Biochemist: We start from a 63-residue minibinder against a bacterial DSBA-like thioredoxin domain-containing protein.

The target is: MIMKRSLTVYFDYTCPYCYRGIMNLIEMLPDFPELSVSWISCEAHPYPETPFMHSDLASQAMLITAELGGDLIAFHQKIFHAHFIEHQRIDAPSILADIAAGCGADRDKVMAALEKGQYRQAVLDNNTLVWGTLKFEAVPCYQSKSRLLASREDVMISRNQLKDFLDQAAKG

The starting binder is: MTEYQRYVRRFERLIEAYIRAGMSDEEIIAALDAIDDEELQRLRYKAGGYIAMKREELAEAAQ

How does it sit?

Structural biologist: Every structure and binding effect here is computed, not measured in a laboratory. Binder helix 1 lies against target F52 and H87. Helix 3 also meets target F52, and the following loop reaches target T14, H45 and P51. Helix 4 covers target P16, Y17, Y19, R20, F84 and M156.

Biochemist: What does E56W do? Binder E56 rests against target R20 in a salt bridge.

Structural biologist: Predicted affinity falls, and the mutant has no reliable placement. Losing the charge pair is a plausible cause.

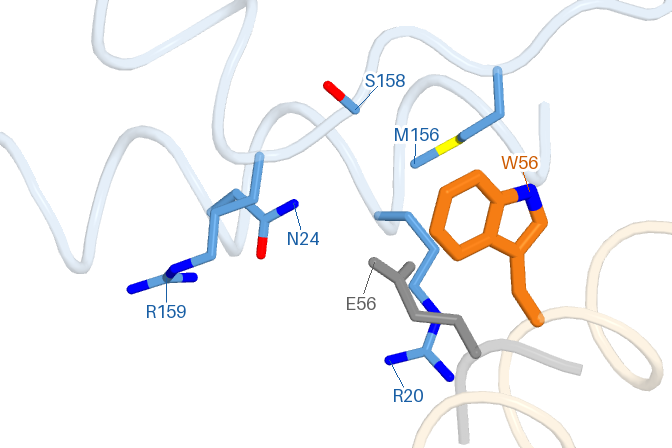
Binder E56W near target R20 and M156, with the old side chain gray, the new one orange and target residues blue. Each close-up shows one of several predicted models, with close polar atoms joined by dashes; some don't hold up in repeat predictions, and the text doesn't count them.

Biochemist: And G49M? The backbone of binder G49 hydrogen-bonds to target Y17.

Structural biologist: It lowers predicted affinity and leaves the docking uncertain. There may be little room for a side chain where helix 4 approaches so closely.

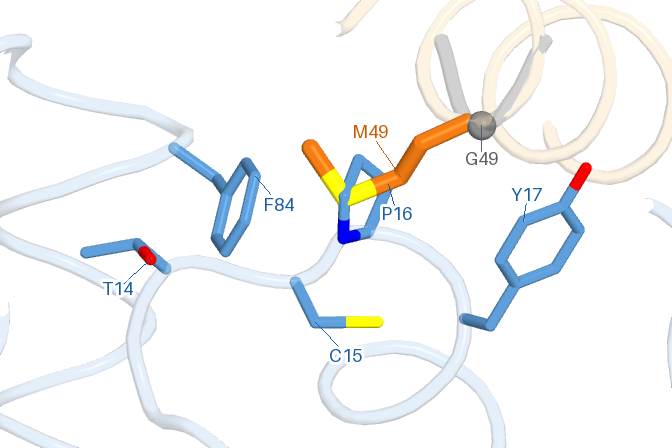
Binder G49M, laid onto the earlier design's pose, near target P16 and Y17.

Biochemist: What about E56Q, replacing the acid that pairs with target R20 by an amide?

Structural biologist: Predicted affinity falls, with no dependable binding geometry. Glutamine is about the size of glutamate, which suggests that the charge matters.

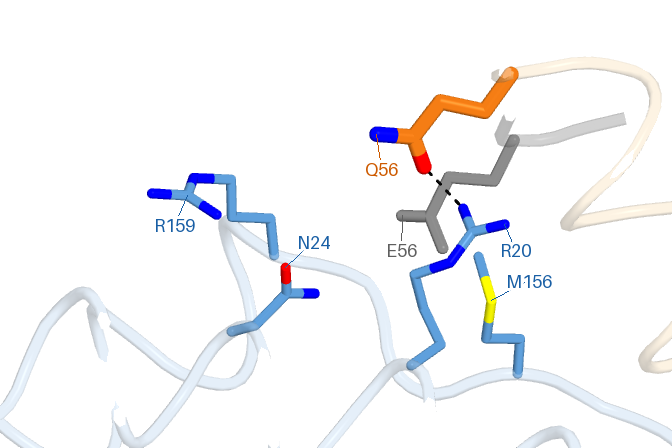
Binder E56Q near target R20 and N24.

Biochemist: How about Y50I/E56D? Binder Y50 lies against target P16 and F84, while E56 pairs with target R20.

Structural biologist: The pair lowers predicted affinity, and the binder's position is unclear. Aspartate may be too short, or isoleucine a poor replacement for the ring; the effects cannot be separated.

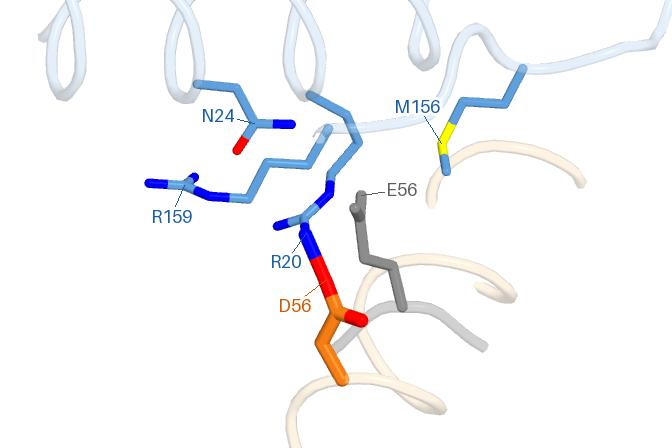
The binder's E56D substitution near target R20 and N24.

Biochemist: Binder E12 hydrogen-bonds to target H87. What happens with E12S?

Structural biologist: Predicted affinity falls, so the starting design remains the incumbent, our best so far. The modelled complex is uncertain, but serine is probably too short to keep that bond.

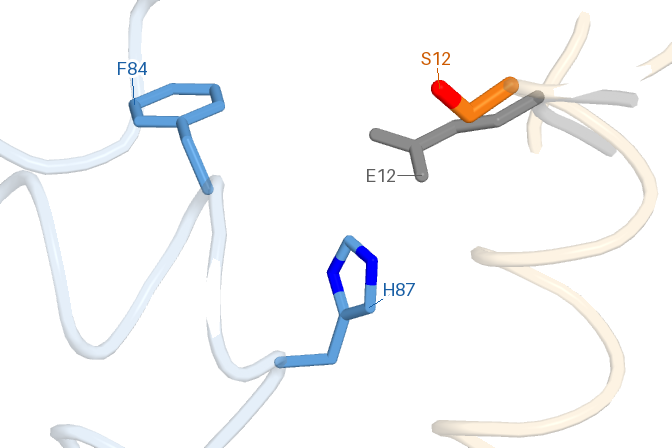
Binder E12S near target F84 and H87.

Biochemist: And A52F, where binder A52 touches target Y17 and M156?

Structural biologist: Predicted affinity rises, and this mutant becomes the incumbent. The ring meets the same partners and probably buries more of their surface. That apparently outweighs losses elsewhere: binder Y45 and K46 give up hydrogen bonds to the backbones of target F52 and T14, and binder E56 stops packing against target R20.

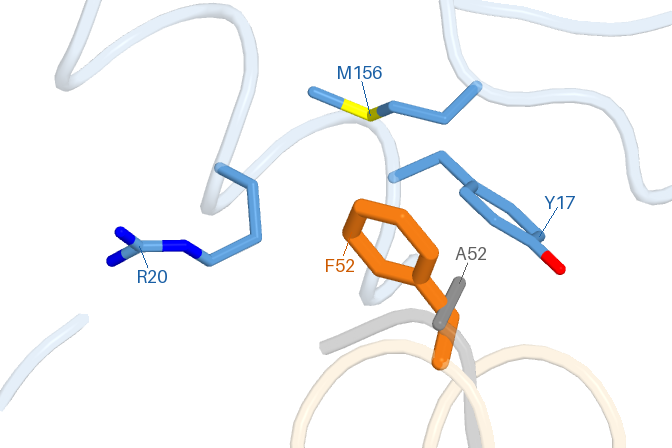
Binder A52F near target Y17, R20 and M156.

Biochemist: Binder R9 leans on target H87. What does R9Y do?

Structural biologist: Predicted affinity is essentially unchanged, so the incumbent stays. The tyrosine finds no consistent partner, suggesting that the arginine's contact contributes little.

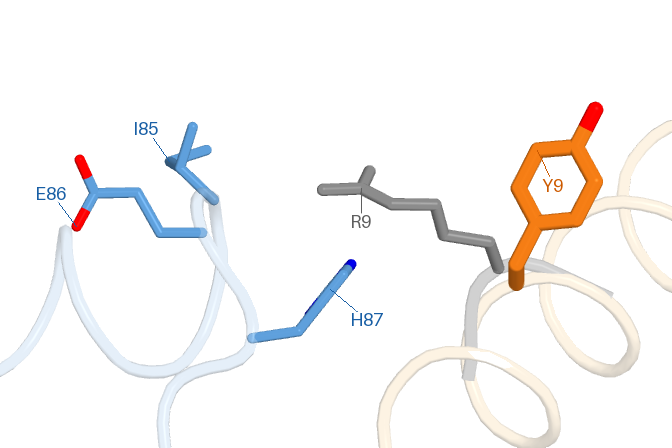
Binder R9Y near target E86 and H87.

Biochemist: What about M53L? Binder M53 sits among target P16, Y19, R20 and F84.

Structural biologist: Predicted affinity rises sharply, and M53L joins A52F in the incumbent. Leucine keeps target P16, Y19 and F84 but leaves R20, against which binder E56 packs again. A shorter, less flexible hydrophobic side chain probably fits this patch better and may leave the arginine more room.

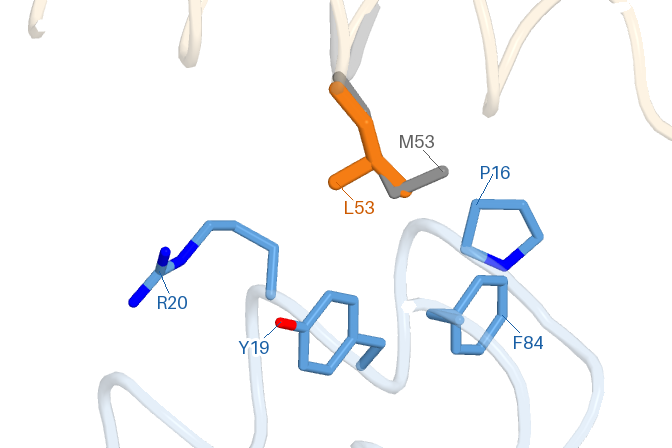
Binder M53L near target P16, Y19, R20 and F84.

Biochemist: In this incumbent, binder K46 touches target T14 and hydrogen-bonds to target H83. What if K46E reverses its charge?

Structural biologist: That raises predicted affinity, and the substitution is kept. The glutamate contacts target P16 and H45, hydrogen-bonding to the histidine, despite the like charge of target D12 nearby. Binder R42 also gains packing against target P51 and hydrogen bonds to the backbone of target T50 and F52. The benefit may come from this whole stretch seating better.

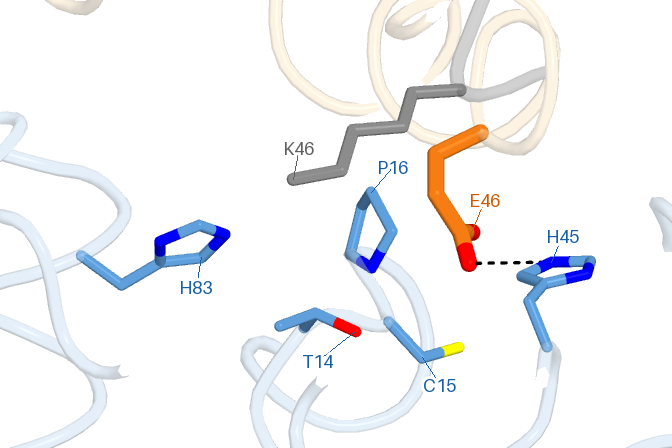
Binder K46E near target T14, P16, H45 and H83.

Biochemist: With binder R42 engaging target T50, P51 and F52, how does R42Y fare?

Structural biologist: Predicted affinity falls steeply. Tyrosine lies against target T50 and F52, but the hydrogen bonds to that loop's backbone disappear. Packing alone seems a poor replacement.

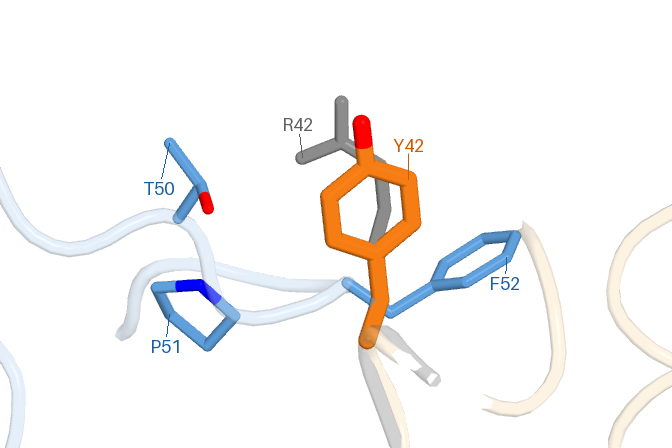
Binder R42Y near target T50, P51 and F52.

Biochemist: And G49I? Binder G49 now only grazes target P16, Y17 and D154.

Structural biologist: There is a large fall in predicted affinity, and no trustworthy placement. As with methionine, added bulk probably keeps helix 4 from settling. Sparse contacts around a glycine need not mean spare room.

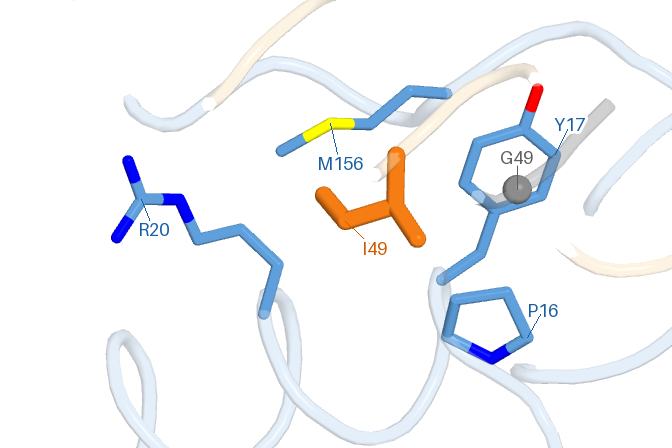
Binder G49I near target P16 and Y17.

Biochemist: Binder Y45 lies along target H45, E49, T50 and P51, hydrogen-bonding to the T50 backbone. What does Y45F do?

Structural biologist: Predicted affinity falls. The ring keeps its neighbours, but both this residue and binder R42 lose their bonds to target T50. The hydroxyl likely helps organize that polar network.

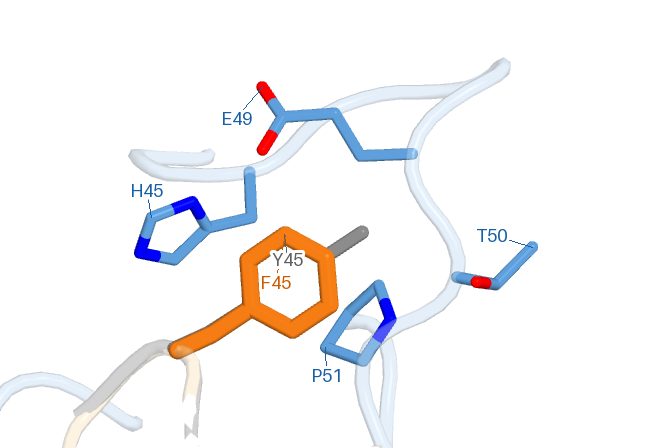
Binder Y45F near target H45, E49, T50 and P51.

Biochemist: What about R42I, at the arginine bonded to the backbone of target T50 and F52?

Structural biologist: It sharply lowers predicted affinity. Isoleucine touches target P51 and F52 without those hydrogen bonds, and binder Y45 loses its bond to target T50. Binder R42 and Y45 appear to support each other.

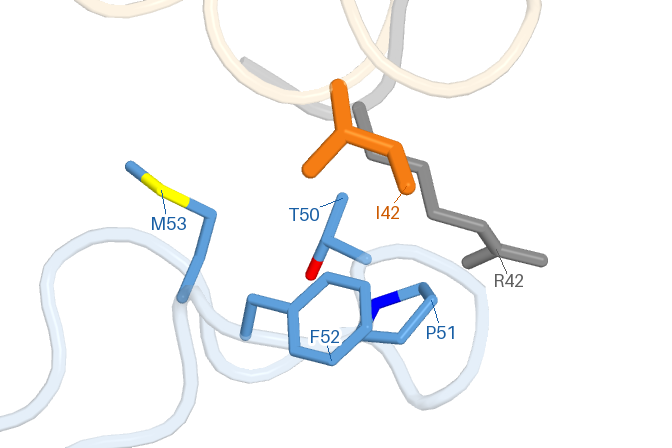
Binder R42I near target T50, P51 and F52.

Biochemist: And Y45G, at the tyrosine spanning target H45 and E49 through P51?

Structural biologist: Predicted affinity falls. Glycine only brushes target H45, and binder R42 trades its bond to the target T50 backbone for one to the target F52 backbone. Both substitutions of binder Y45 lose the T50 bonds, a possible common cause. The contacts do not clearly explain why removing the whole ring is not much more costly.

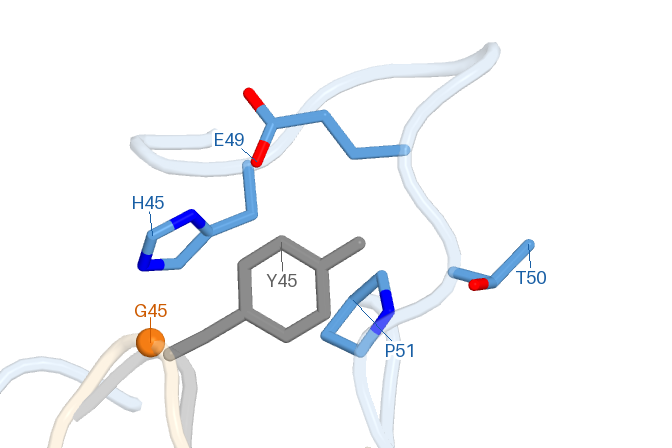
Binder Y45G near target H45, E49, T50 and P51.

Biochemist: The binder's own F52 now contacts target Y17, R20 and M156. How does F52K compare?

Structural biologist: Predicted affinity falls a long way. Lysine still reaches target Y17 and M156, but neither it nor binder E56 packs against target R20. Lost aromatic surface and a positive charge near that arginine may both contribute.

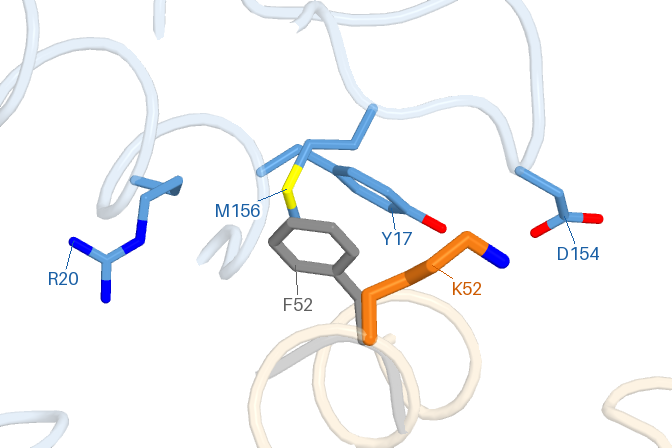
Binder F52K near target Y17, R20 and M156.

Biochemist: What about R9Y/R13D? Binder R9 touches target H87, while binder R13 has no regular partner on the target.

Structural biologist: Predicted affinity rises, and both substitutions enter the incumbent. Binder Y9 rests on target H87, D13 makes no lasting contact, and binder E39 now meets target F52. R9Y alone is neutral in an earlier background, so R13D may contribute, perhaps through the helix's charge, but no mutant isolates it.

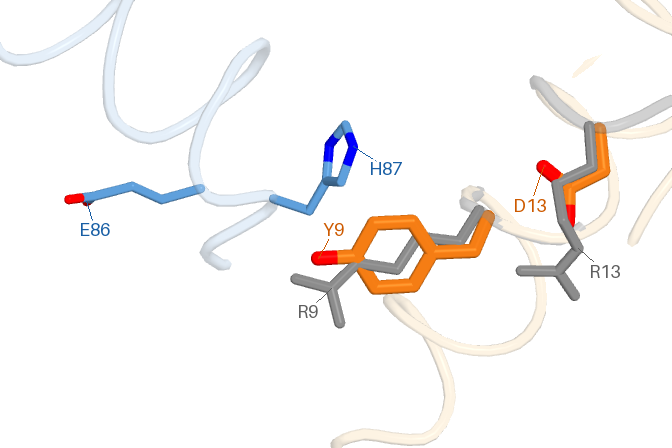
Binder R9Y/R13D with target E86 and H87.

Biochemist: Binder Y4 sits among target F52, M53, H87 and R89. What happens with Y4D?

Structural biologist: Predicted affinity falls heavily. Aspartate forms a salt bridge with target R89 and still touches target F52, but loses target M53 and H87. Other contacts shift: binder Y7 and E39 leave target F52 as binder V8 meets it, and binder R42 exchanges its hydrogen bond to target T50 for packing. The charge pair apparently cannot replace the ring's broad coverage.

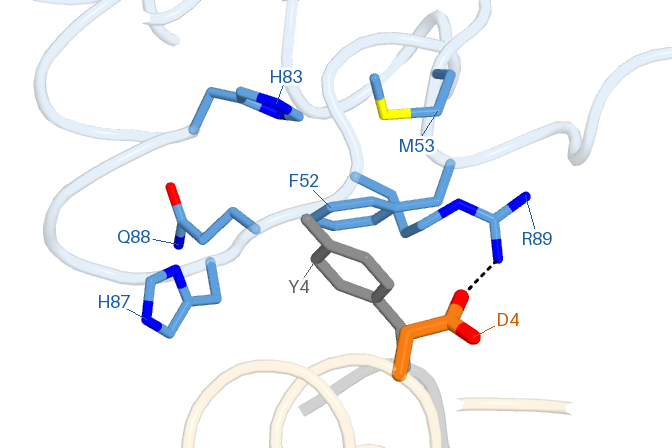
Binder Y4D near target F52, M53, H87 and R89.

Biochemist: And Y50F, where binder Y50 rests against target P16 and F84?

Structural biologist: The fall in predicted affinity is large. Phenylalanine holds no stable contact, and binder R42 loses its hydrogen bonds to the backbone of target T50, P51 and F52. The hydroxyl seems important, though it has no identified hydrogen bond to the target, so the reason is unclear.

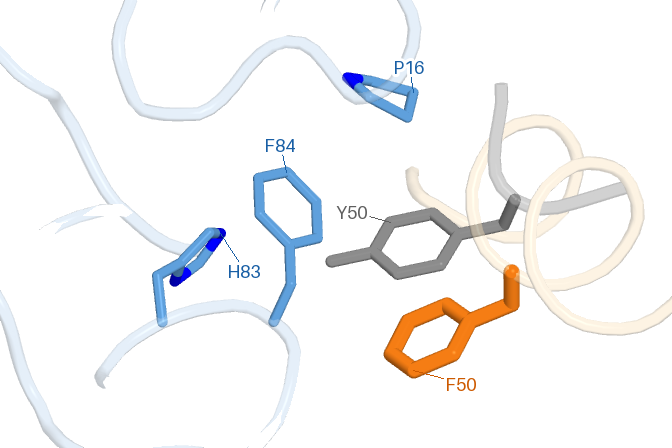
Binder Y50F near target P16, H83 and F84.

Biochemist: Which design comes out best overall?

Structural biologist: The incumbent carrying R9Y/R13D/K46E/A52F/M53L. Its predicted affinity is far above the start's, and its interface is modelled with confidence.

Its sequence is: MTEYQRYVYRFEDLIEAYIRAGMSDEEIIAALDAIDDEELQRLRYEAGGYIFLKREELAEAAQ

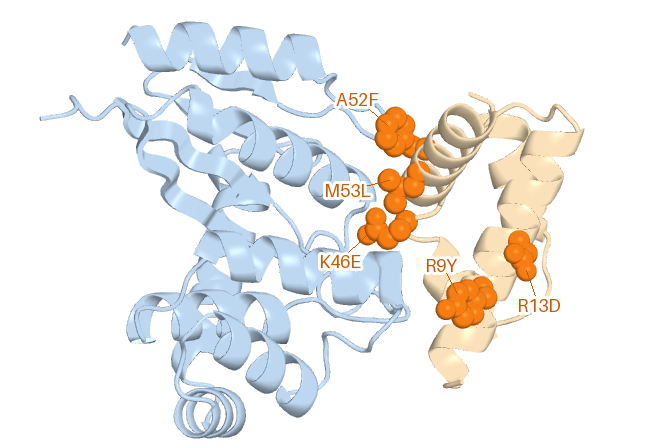
The whole final complex, with the target pale blue, the binder pale orange and side chains that differ from the start as orange spheres.

Biochemist: So what does this target want from a binder?

Structural biologist: On helix 4, the predictions favor glycine at 49, tyrosine at 50 against target P16 and F84, phenylalanine at 52 against target Y17 and M156, leucine at 53 against target P16, Y19 and F84, and glutamate at 56 paired with target R20.

In helix 3 and the following loop, they favor hydrogen bonding: binder R42 and Y45 to the backbone around target T50, and binder E46 to target H45. On helix 1, they favor Y4 for broad packing and E12 for its bond to target H87, with binder Y9 and D13 supported only as a pair.

They argue against bulk at binder position 49, lysine at 52, a neutral residue at 56, swapping R42 for a side chain that only packs, trading the Y4 ring for a small acid, and removing the hydroxyl from Y45 or Y50.